The target was bovine StAR-related lipid transfer protein 5 (STARD5).

Target sequence: MDLATAAQVSEAVAEKMLQYRRDKSGWKICREGNGVSVSWRPSVEFPGNLYKGEGIVNGTPEQVWDCVKPLAGTLRAQWDENVNSFEIIESLTDTLLFSRTTTPSAVMKLISPRDFVDLILVRTYEDGTISSNAANVEHPSCPPNPAYVRGFNHPCGCFCEPLPGEPNKTSLVTFFQTDLSGYLPQSVVDSFFPRSMAGFYANLEKAVKKFFG

Starting antibody Fv, numbered sequentially along each chain: VH: QVQLQESGPGLVRPSQTLSLTCTVSGYSISSGYSWSWVRQPPGRGLEWIGYIYYSGSTTYNPSLKSRVTMLRDTSKNQFSLRLSSVTAADTAVYYCARLEVTFRGTVYFDYWGQGSLVTVSS VL: DIQMTQSPSSLSASVGDRVTITCRASQDISSYLNWYQQKPGKAPKLLIYRASSLQSGVPSRFSGSGSGTDFTFTISSLQPEDIATYYCQQSYSTPYTFGQGTKVEIK

The two are predicted to dock like this:
């Protein structure tokens, strides 16, 4: 996929992410605690849920971004228990790239390892917000691998937002709508994502302190 | 309902410039999508010429890039094609078309004009 | 540029017959391939996108399959209104390119 095509596809992904960020209606809280809120609504993209995580992280926006960014030099795989590996397959620009992410088994091995192939765009905004915008794409260098179940990310990512007057705190809003594929009970899927998202924020807090503190 | 309509001269002399305009109704060309030209020589296949993105940037087929210019007039909701130094090989039905690009990497032409035959002849 | 080669260039079949058209790409394009129908004097109409997905309003007798370099378009039971030329088009990379077309006629 050339730069011209990928730029347009990633623009469509980023526009969806902005729509999710701006839409205040229809969200149901499914998990709340320790300064983190996880909400859901039915996805319009597949027969599953769109999840939103909201939390304040003790760290500067730059520190938090270095821990979560889906770019070269990320710390993400060092601390995120749901990311076994993050590999850049092809970079079109410094902020537009193809990646392969692998996940470990989860839920007492009920969820076997997945891999995800995504097109990723990073945007910056005038207020200092940085967003990641990712969605499933096919890439000839990453055909299905029988060691993994090929998952499917519908538009997902995060908004890493400065808090006015609070330079050492960051608002992190996350969106996930992931088809894990395979034959999984819906109840397992519905409990996994809220728990994993809450755990993500807790582990991120520890990671920021470990790497920058 | 989105509609596209080509307009312009049906006859152009060799070495001159072919000019066509596409008028779009039912959607603002500055609000989304890519706005394309595709041509079809009589009895032959389709050739993509290029598009203008809704933000104004252009991408052209490399085989034609040296001779092609595409512009838009957002106040009239129109986009245009200029093809310079034409020869008989440029005789074709010219279509304007909307290029849909989705976040799933799906790229296709969803709305087409009727087509306008342009003959290059002395 | 990615070359798209269709086979056959034309075919003739009876109403109710199964019709198969193939398209080959000169490089791996994953599943980024579309199929269009063009009736005489008309603009092309999208039937299938991303190799196998049926466009809204298109009859279920039309289908597509394949990935990588080899793709197949099928009409399960040919109808009189299906007389047209069919084109594949790769959407993997610019310039977006079309096959040379397959003309389908009724015997």
């Amino acid at each position: 996929m050339d730069l011209a095509t990928a730029a347009q596809v990633s623009e469509a992904v980023a526009e969806k992410m902005l729509q999710y960020r701006r839409d205040k209606s229809g969200w149901k809280i499914c998990r709340e605690g320790n300064g983190v809120s996880v909400s859901w609504r039915p996805s319009v993209e597949f027969p599953g849920n769109l999840y939103k995580g909201e939390g304040i992280v003790n760290g500067t926006p730059e520190q938090v971004w270095d821990c979560v960014k889906p770019l070269a030099g990320t710390l993400r795989a060092q601390w995120d228990e749901n990311v076994n590996s993050f590999e850049i397959i092809e970079s079109l620009t410094d902020t537009l790239l193809f990646s392969r992410t692998t996940t470990p088994s989860a839920v007492m091995k009920l969820i076997s390892p997945r891999d995800f192939v995504d097109l990723i765009l990073v945007r910056t905004y005038e207020d200092g917000t940085i967003s990641s915008n990712a969605a499933n794409v096919e890439h000839p260098s990453c055909p299905p691998n029988p060691a993994y179940v090929r998952g499917f990310n519908h538009p997902c990512g995060c908004f890493c937002e400065p808090l006015p007057g609070e330079p050492n705190k960051t608002s992190l809003v996350t969106f996930f709508q992931t088809d894990l594929s395979g034959y999984l009970p819906q109840s397992v899927v519905d409990s996994f994502f809220p728990r994993s998202m809450a755990g993500f924020y807790a582990n991120l807090e520890k990671a920021v302190k470990k790497f920058f503190g | 309902q989105v509609q596209l309509q080509e307009s312009g001269p049906g006859l152009v002399r060799p070495s001159q410039t072919l000019s066509l305009t596409c008028t779009v109704s039912g959607y603002s060309i500055s609000s989304g999508y890519s706005w394309s030209w595709v041509r079809q020589p009589p009895g032959r296949g389709l050739e993509w010429i290029g598009y203008i993105y809704y933000s104004g940037s252009t991408t052209y087929n490399p085989s034609l890039k040296s001779r092609v210019t595409m512009l838009r007039d957002t106040s009239k909701n129109q986009f245009s094609l200029r093809l310079s130094s034409v020869t008989a090989a440029d005789t074709a039905v010219y279509y304007c078309a909307r290029l849909e690009v989705t976040f799933r990497g799906t790229v296709y032409f969803d709305y087409w004009g009727q087509g306008s035959l342009v003959t290059v002849s002395s | 540029d990615i070359q798209m080669t269709q086979s056959p260039s034309s075919l003739s079949a009876s109403v109710g017959d199964r019709v198969t058209i193939t398209c080959r790409a000169s490089q791996d394009i994953s599943s980024y391939l579309n199929w269009y129908q063009q009736k005489p004097g008309k603009a092309p109409k999208l039937l299938i996108y991303r190799a196998s997905s049926l466009q809204s309003g298109v009859p279920s007798r039309f289908s597509g399959s394949g990935s990588g370099t080899d793709f197949t378009f099928t009409i399960s039971s040919l109808q009189p209104e299906d007389i047209a030329t069919y084109y594949c088009q790769q959407s993997y990379s610019t310039p977006y390119t079309f096959g040379q077309g397959t003309k389908v006629e009724i015997k």

All structures and binding effects were computed rather than measured.

Applied to the starting Fv, heavy-chain V101I was predicted to be detrimental to binding. Val101 in CDR-H3 rested against the target's helical Gln8 and Val9, and isoleucine reached the same residues. The contacts did not explain the loss, although the extra methyl group may have fitted poorly. The starting design remained the baseline.

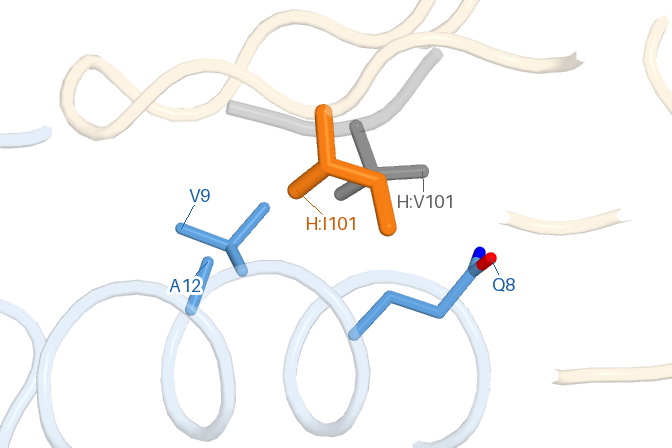
Heavy-chain V101I, with the old side chain in gray, the new one in orange, and target Gln8, Val9 and Ala12 in blue. Each close-up shows one of several predicted models, with close polar atoms joined by dashes; the description keeps to bonds found in a majority of the models.

With light-chain S91T, binding was expected to stay level with the baseline. Both small hydroxyl side chains only grazed target Thr5 from this CDR-L3 position, and the mutation was not kept.

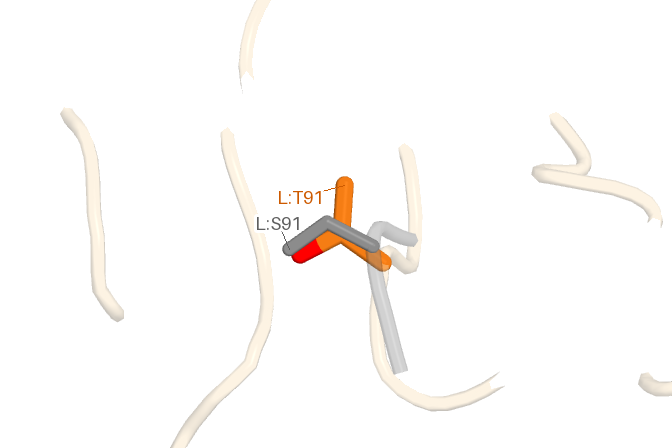
Light-chain S91T, with no target residue near enough to show.

Given heavy-chain T102P, F103L and R104Y in CDR-H3, predicted binding rose. Arg104 had formed a salt bridge and a hydrogen bond with target Glu45. Tyr104 instead lay against target Ala135, Asn136, Phe152, His154 and Pro155 and hydrogen-bonded to His154. Leu103 kept the phenylalanine's contacts with target Ala12, Val13, Lys16 and Pro155 but lost Glu45, while Pro102 made no lasting contact. Seating the tyrosine on a partly aromatic surface was a plausible source of the gain, though the mutations were not separated. All three entered the baseline.

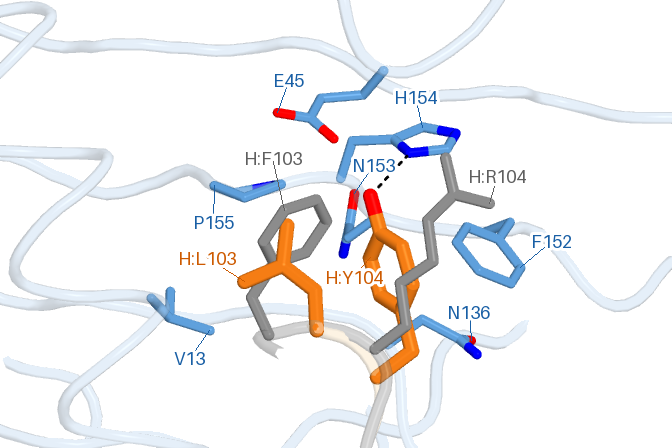
Heavy-chain F103L and R104Y with target Val13, Glu45, Asn136, Phe152, His154 and Pro155.

The mutant combining heavy-chain S34Q and light-chain Y92M looked like a large step backward in the predictions. Ser34 in CDR-H1 had hydrogen-bonded to target Gln8. Tyr92 in CDR-L3 had packed against target Met1 and Pro140 and bonded to the Met1 backbone. The mutant could not be placed reliably on the target, so its contacts were unknown and neither mutation could be singled out. Both were dropped.

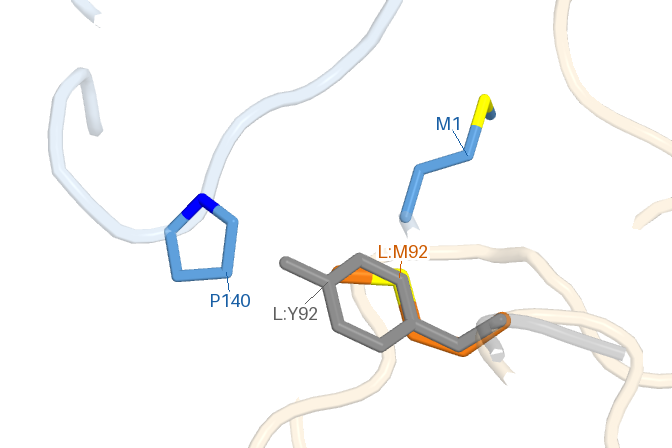
Light-chain Y92M with target Met1 and Pro140.

Applied together, heavy-chain V107N and light-chain Y92I were predicted to be highly detrimental. Val107 in CDR-H3 had only brushed target Val9, and again no trustworthy binding geometry emerged. Loss of light-chain Tyr92 was shared with the previous mutant, which suggested that its ring or hydroxyl mattered, but the accompanying mutations could also have contributed. The baseline stood.

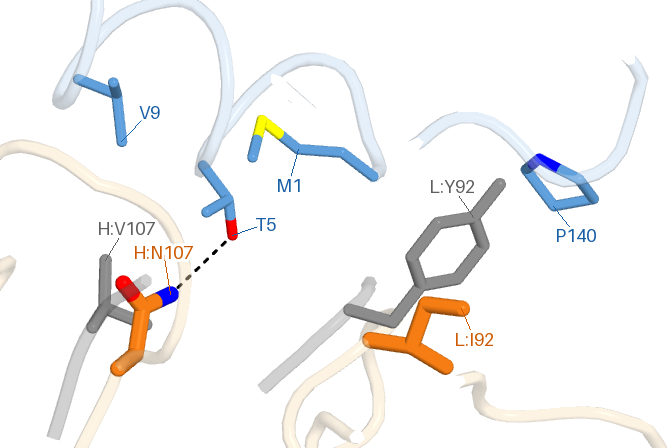
Light-chain Y92I and heavy-chain V107N with target Met1, Thr5, Val9 and Pro140.

Once heavy-chain S55R and P102K and light-chain Q55E were introduced, binding was expected to increase. In CDR-H2, Ser55 had made no stable contact, whereas the longer Arg55 formed a salt bridge with target Glu11, despite lying near the like-charged target Arg123. Lys102 skimmed target Val9, and Glu55 in CDR-L2 did not engage the target. The new charge pair offered the most visible explanation, though it was not tested alone. All three mutations were carried forward.

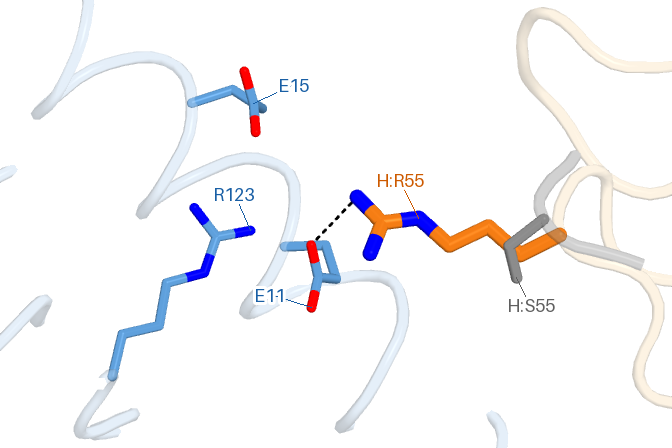
Heavy-chain S55R with target Glu11, Glu15 and Arg123.

Modelled binding dropped with light-chain Y32H. Tyr32 in CDR-L1 had packed against target Met1 and Glu138 and hydrogen-bonded to the Glu138 backbone. Histidine still bonded to Glu138 but lost the packing. Light-chain Asp28 also left target Pro140, light-chain Ser31 lost its backbone bond to Glu138, and heavy-chain Tyr51 switched its hydrogen bonding from target Gln8 to Asp2 and Thr5. The larger ring therefore seemed to help seat both chains, and Tyr32 was retained.

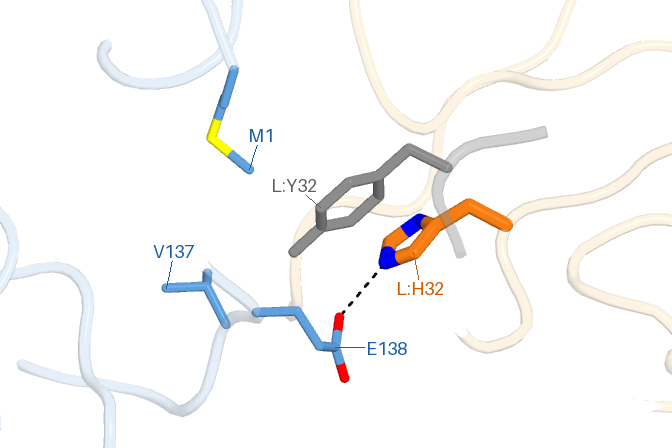
Light-chain Y32H with target Met1, Val137 and Glu138.

The heavy-chain K102T and G105N mutant looked like a major setback for predicted binding. Residue 102 stayed in marginal contact with target Val9. Gly105 in CDR-H3 had scarcely met the target, while Asn105 pressed against target Val9, Leu119 and Val137 and bonded to the backbones of Ala135 and Asn136. However, heavy-chain Tyr104 lost its packing on those last two residues, suggesting that the added side chain displaced a more valuable neighbor. This mutant was set aside.

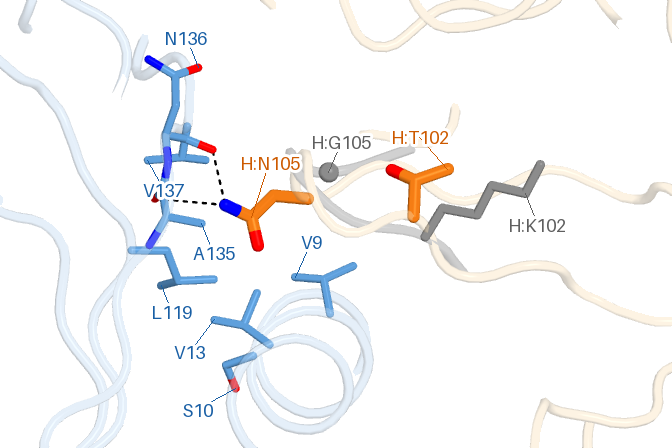
Heavy-chain G105N and K102T with target Val9, Leu119, Ala135, Asn136 and Val137.

Applied to the baseline, heavy-chain I29F, E100T and K102T were predicted to be beneficial. Neither residue 29 in CDR-H1 nor residue 100 in CDR-H3 held a target contact before or after, and Thr102 merely grazed target Val9. The contacts left the gain unexplained, though loop shape could have played a part. This mutant became the baseline, and its tolerance of K102T pointed toward G105N as the cause of the preceding loss.

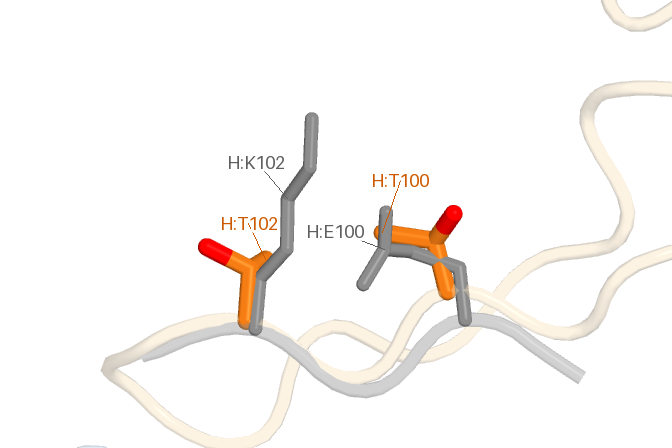
Heavy-chain K102T and E100T, with no target residue within drawing distance.

With light-chain Y92W, binding was expected to decrease. Tryptophan kept the packing against target Met1 and Pro140 and added Phe98 and His139, while light-chain Ser93 gained a hydrogen bond to target Asp2. The tyrosine's bond to the Met1 backbone disappeared, however, and broader contact apparently did not compensate. Tyr92 stayed.

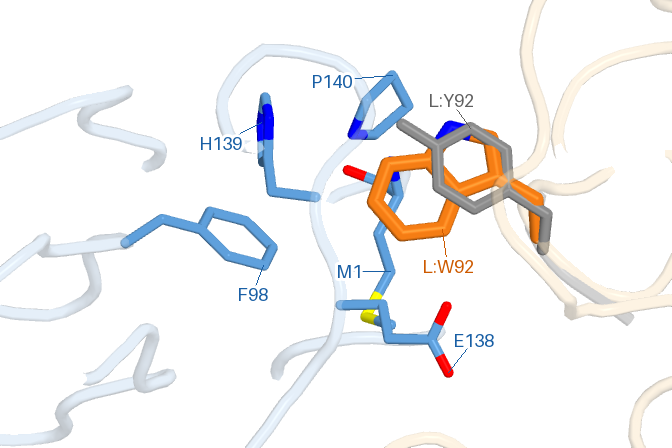
Light-chain Y92W with target Met1, Phe98, His139 and Pro140.

Given heavy-chain F29I and T102D, computed binding stayed level. Residue 29 remained off the interface, and Asp102 only brushed target Val9 and Ala12. Light-chain Arg50 lost its salt bridge to target Glu138, and heavy-chain Arg55 came near target Arg123, with no evident net cost. The baseline was unchanged.

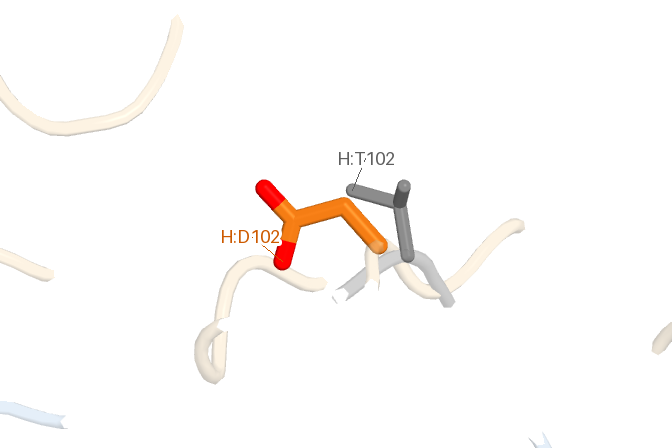
Heavy-chain T102D, with no target residue close enough to appear.

The mutant carrying heavy-chain F29I and T100Q and light-chain S91T looked like a wash in the predictions. None of the new side chains engaged the target consistently, which probably explained the tolerance. Elsewhere, light-chain Ser93 gained a hydrogen bond to target Asp2, and heavy-chain Arg55 again approached target Arg123. The mutations were not adopted.

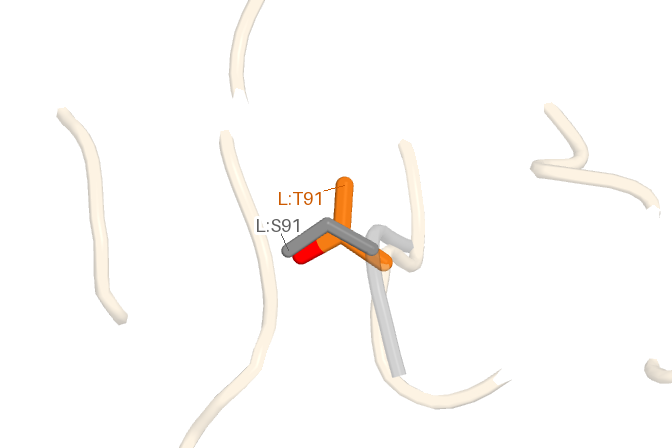
Light-chain S91T, with no target residue in drawing range.

Applied alone, heavy-chain Y104L was predicted to be strongly detrimental. Leucine retained only target Phe152 from the tyrosine's broad patch and lost the hydrogen bond to His154. Heavy-chain Tyr53 also lost contact with target Gln8 and Glu11. New contacts from heavy-chain Val101 to target Ala12 and from light-chain Arg50 to target Asn136 did not make up the difference. The site appeared to need a flat ring with a polar tip, and Tyr104 was kept.

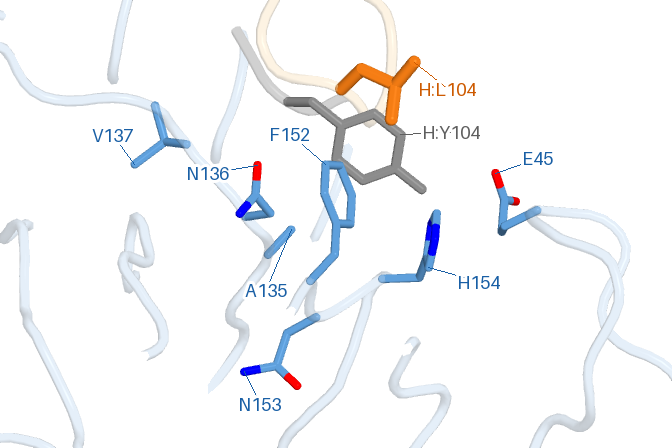
Heavy-chain Y104L with target Ala135, Asn136, Phe152 and His154.

Once heavy-chain F29I and L103Y and light-chain S91T were combined, binding was expected to match the baseline. Tyr103 covered the same target residues as leucine and added Glu45, much as the original phenylalanine had, while Ile29 and Thr91 made no sustained contact. Position 103 thus seemed to accept either aliphatic or aromatic bulk. The baseline was retained.

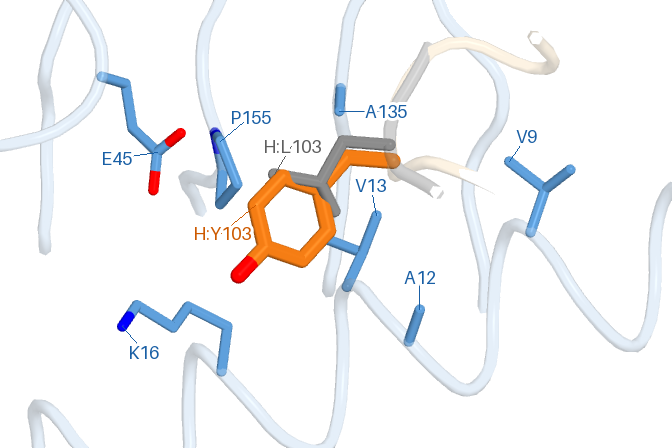
Heavy-chain L103Y with target Ala12, Val13, Lys16, Glu45 and Pro155.

The best design carried heavy-chain I29F, S55R, E100T, F103L and R104Y and light-chain Q55E, with heavy-chain residue 102 back at threonine. It was predicted to bind far better than the starting Fv, through a confidently modelled interface.

Final sequence: VH: QVQLQESGPGLVRPSQTLSLTCTVSGYSFSSGYSWSWVRQPPGRGLEWIGYIYYRGSTTYNPSLKSRVTMLRDTSKNQFSLRLSSVTAADTAVYYCARLTVTLYGTVYFDYWGQGSLVTVSS VL: DIQMTQSPSSLSASVGDRVTITCRASQDISSYLNWYQQKPGKAPKLLIYRASSLESGVPSRFSGSGSGTDFTFTISSLQPEDIATYYCQQSYSTPYTFGQGTKVEIK

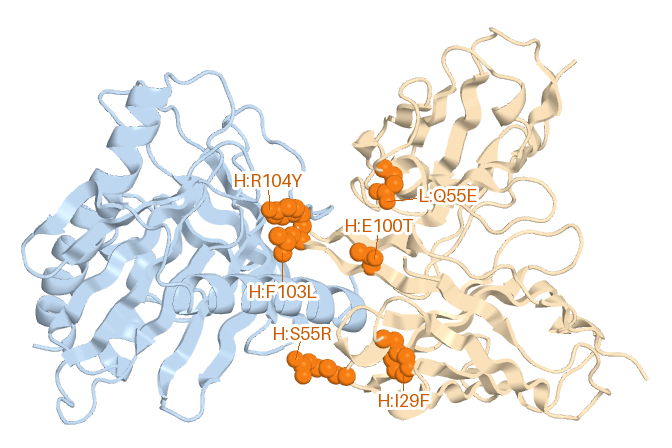
The final complex, with the target in pale blue, the binder in pale orange and side chains that differ from the start as orange spheres.

Overall, the predictions favored tyrosine at heavy-chain 104 against the target patch around Phe152 and His154, beside a bulky hydrophobic residue at 103. Along the target's N-terminal helix, the favored design used heavy-chain Ser34, Tyr51, Tyr53 and Val101 around Gln8, and heavy-chain Arg55 against Glu11 and Glu15. Light-chain positions 32 and 92 favored tyrosines that combined packing with hydrogen bonds to the target backbone. Polar light-chain residues completed the interface, with Ser31 and Arg50 at target Glu138, Ser93 and Thr94 at target Asp2, and Tyr96 at target Thr5. The predictions argued against replacing heavy-chain Tyr104 or light-chain Tyr32 and Tyr92, and against enlarging heavy-chain Val101 or, probably, Gly105, even where a larger side chain added contacts.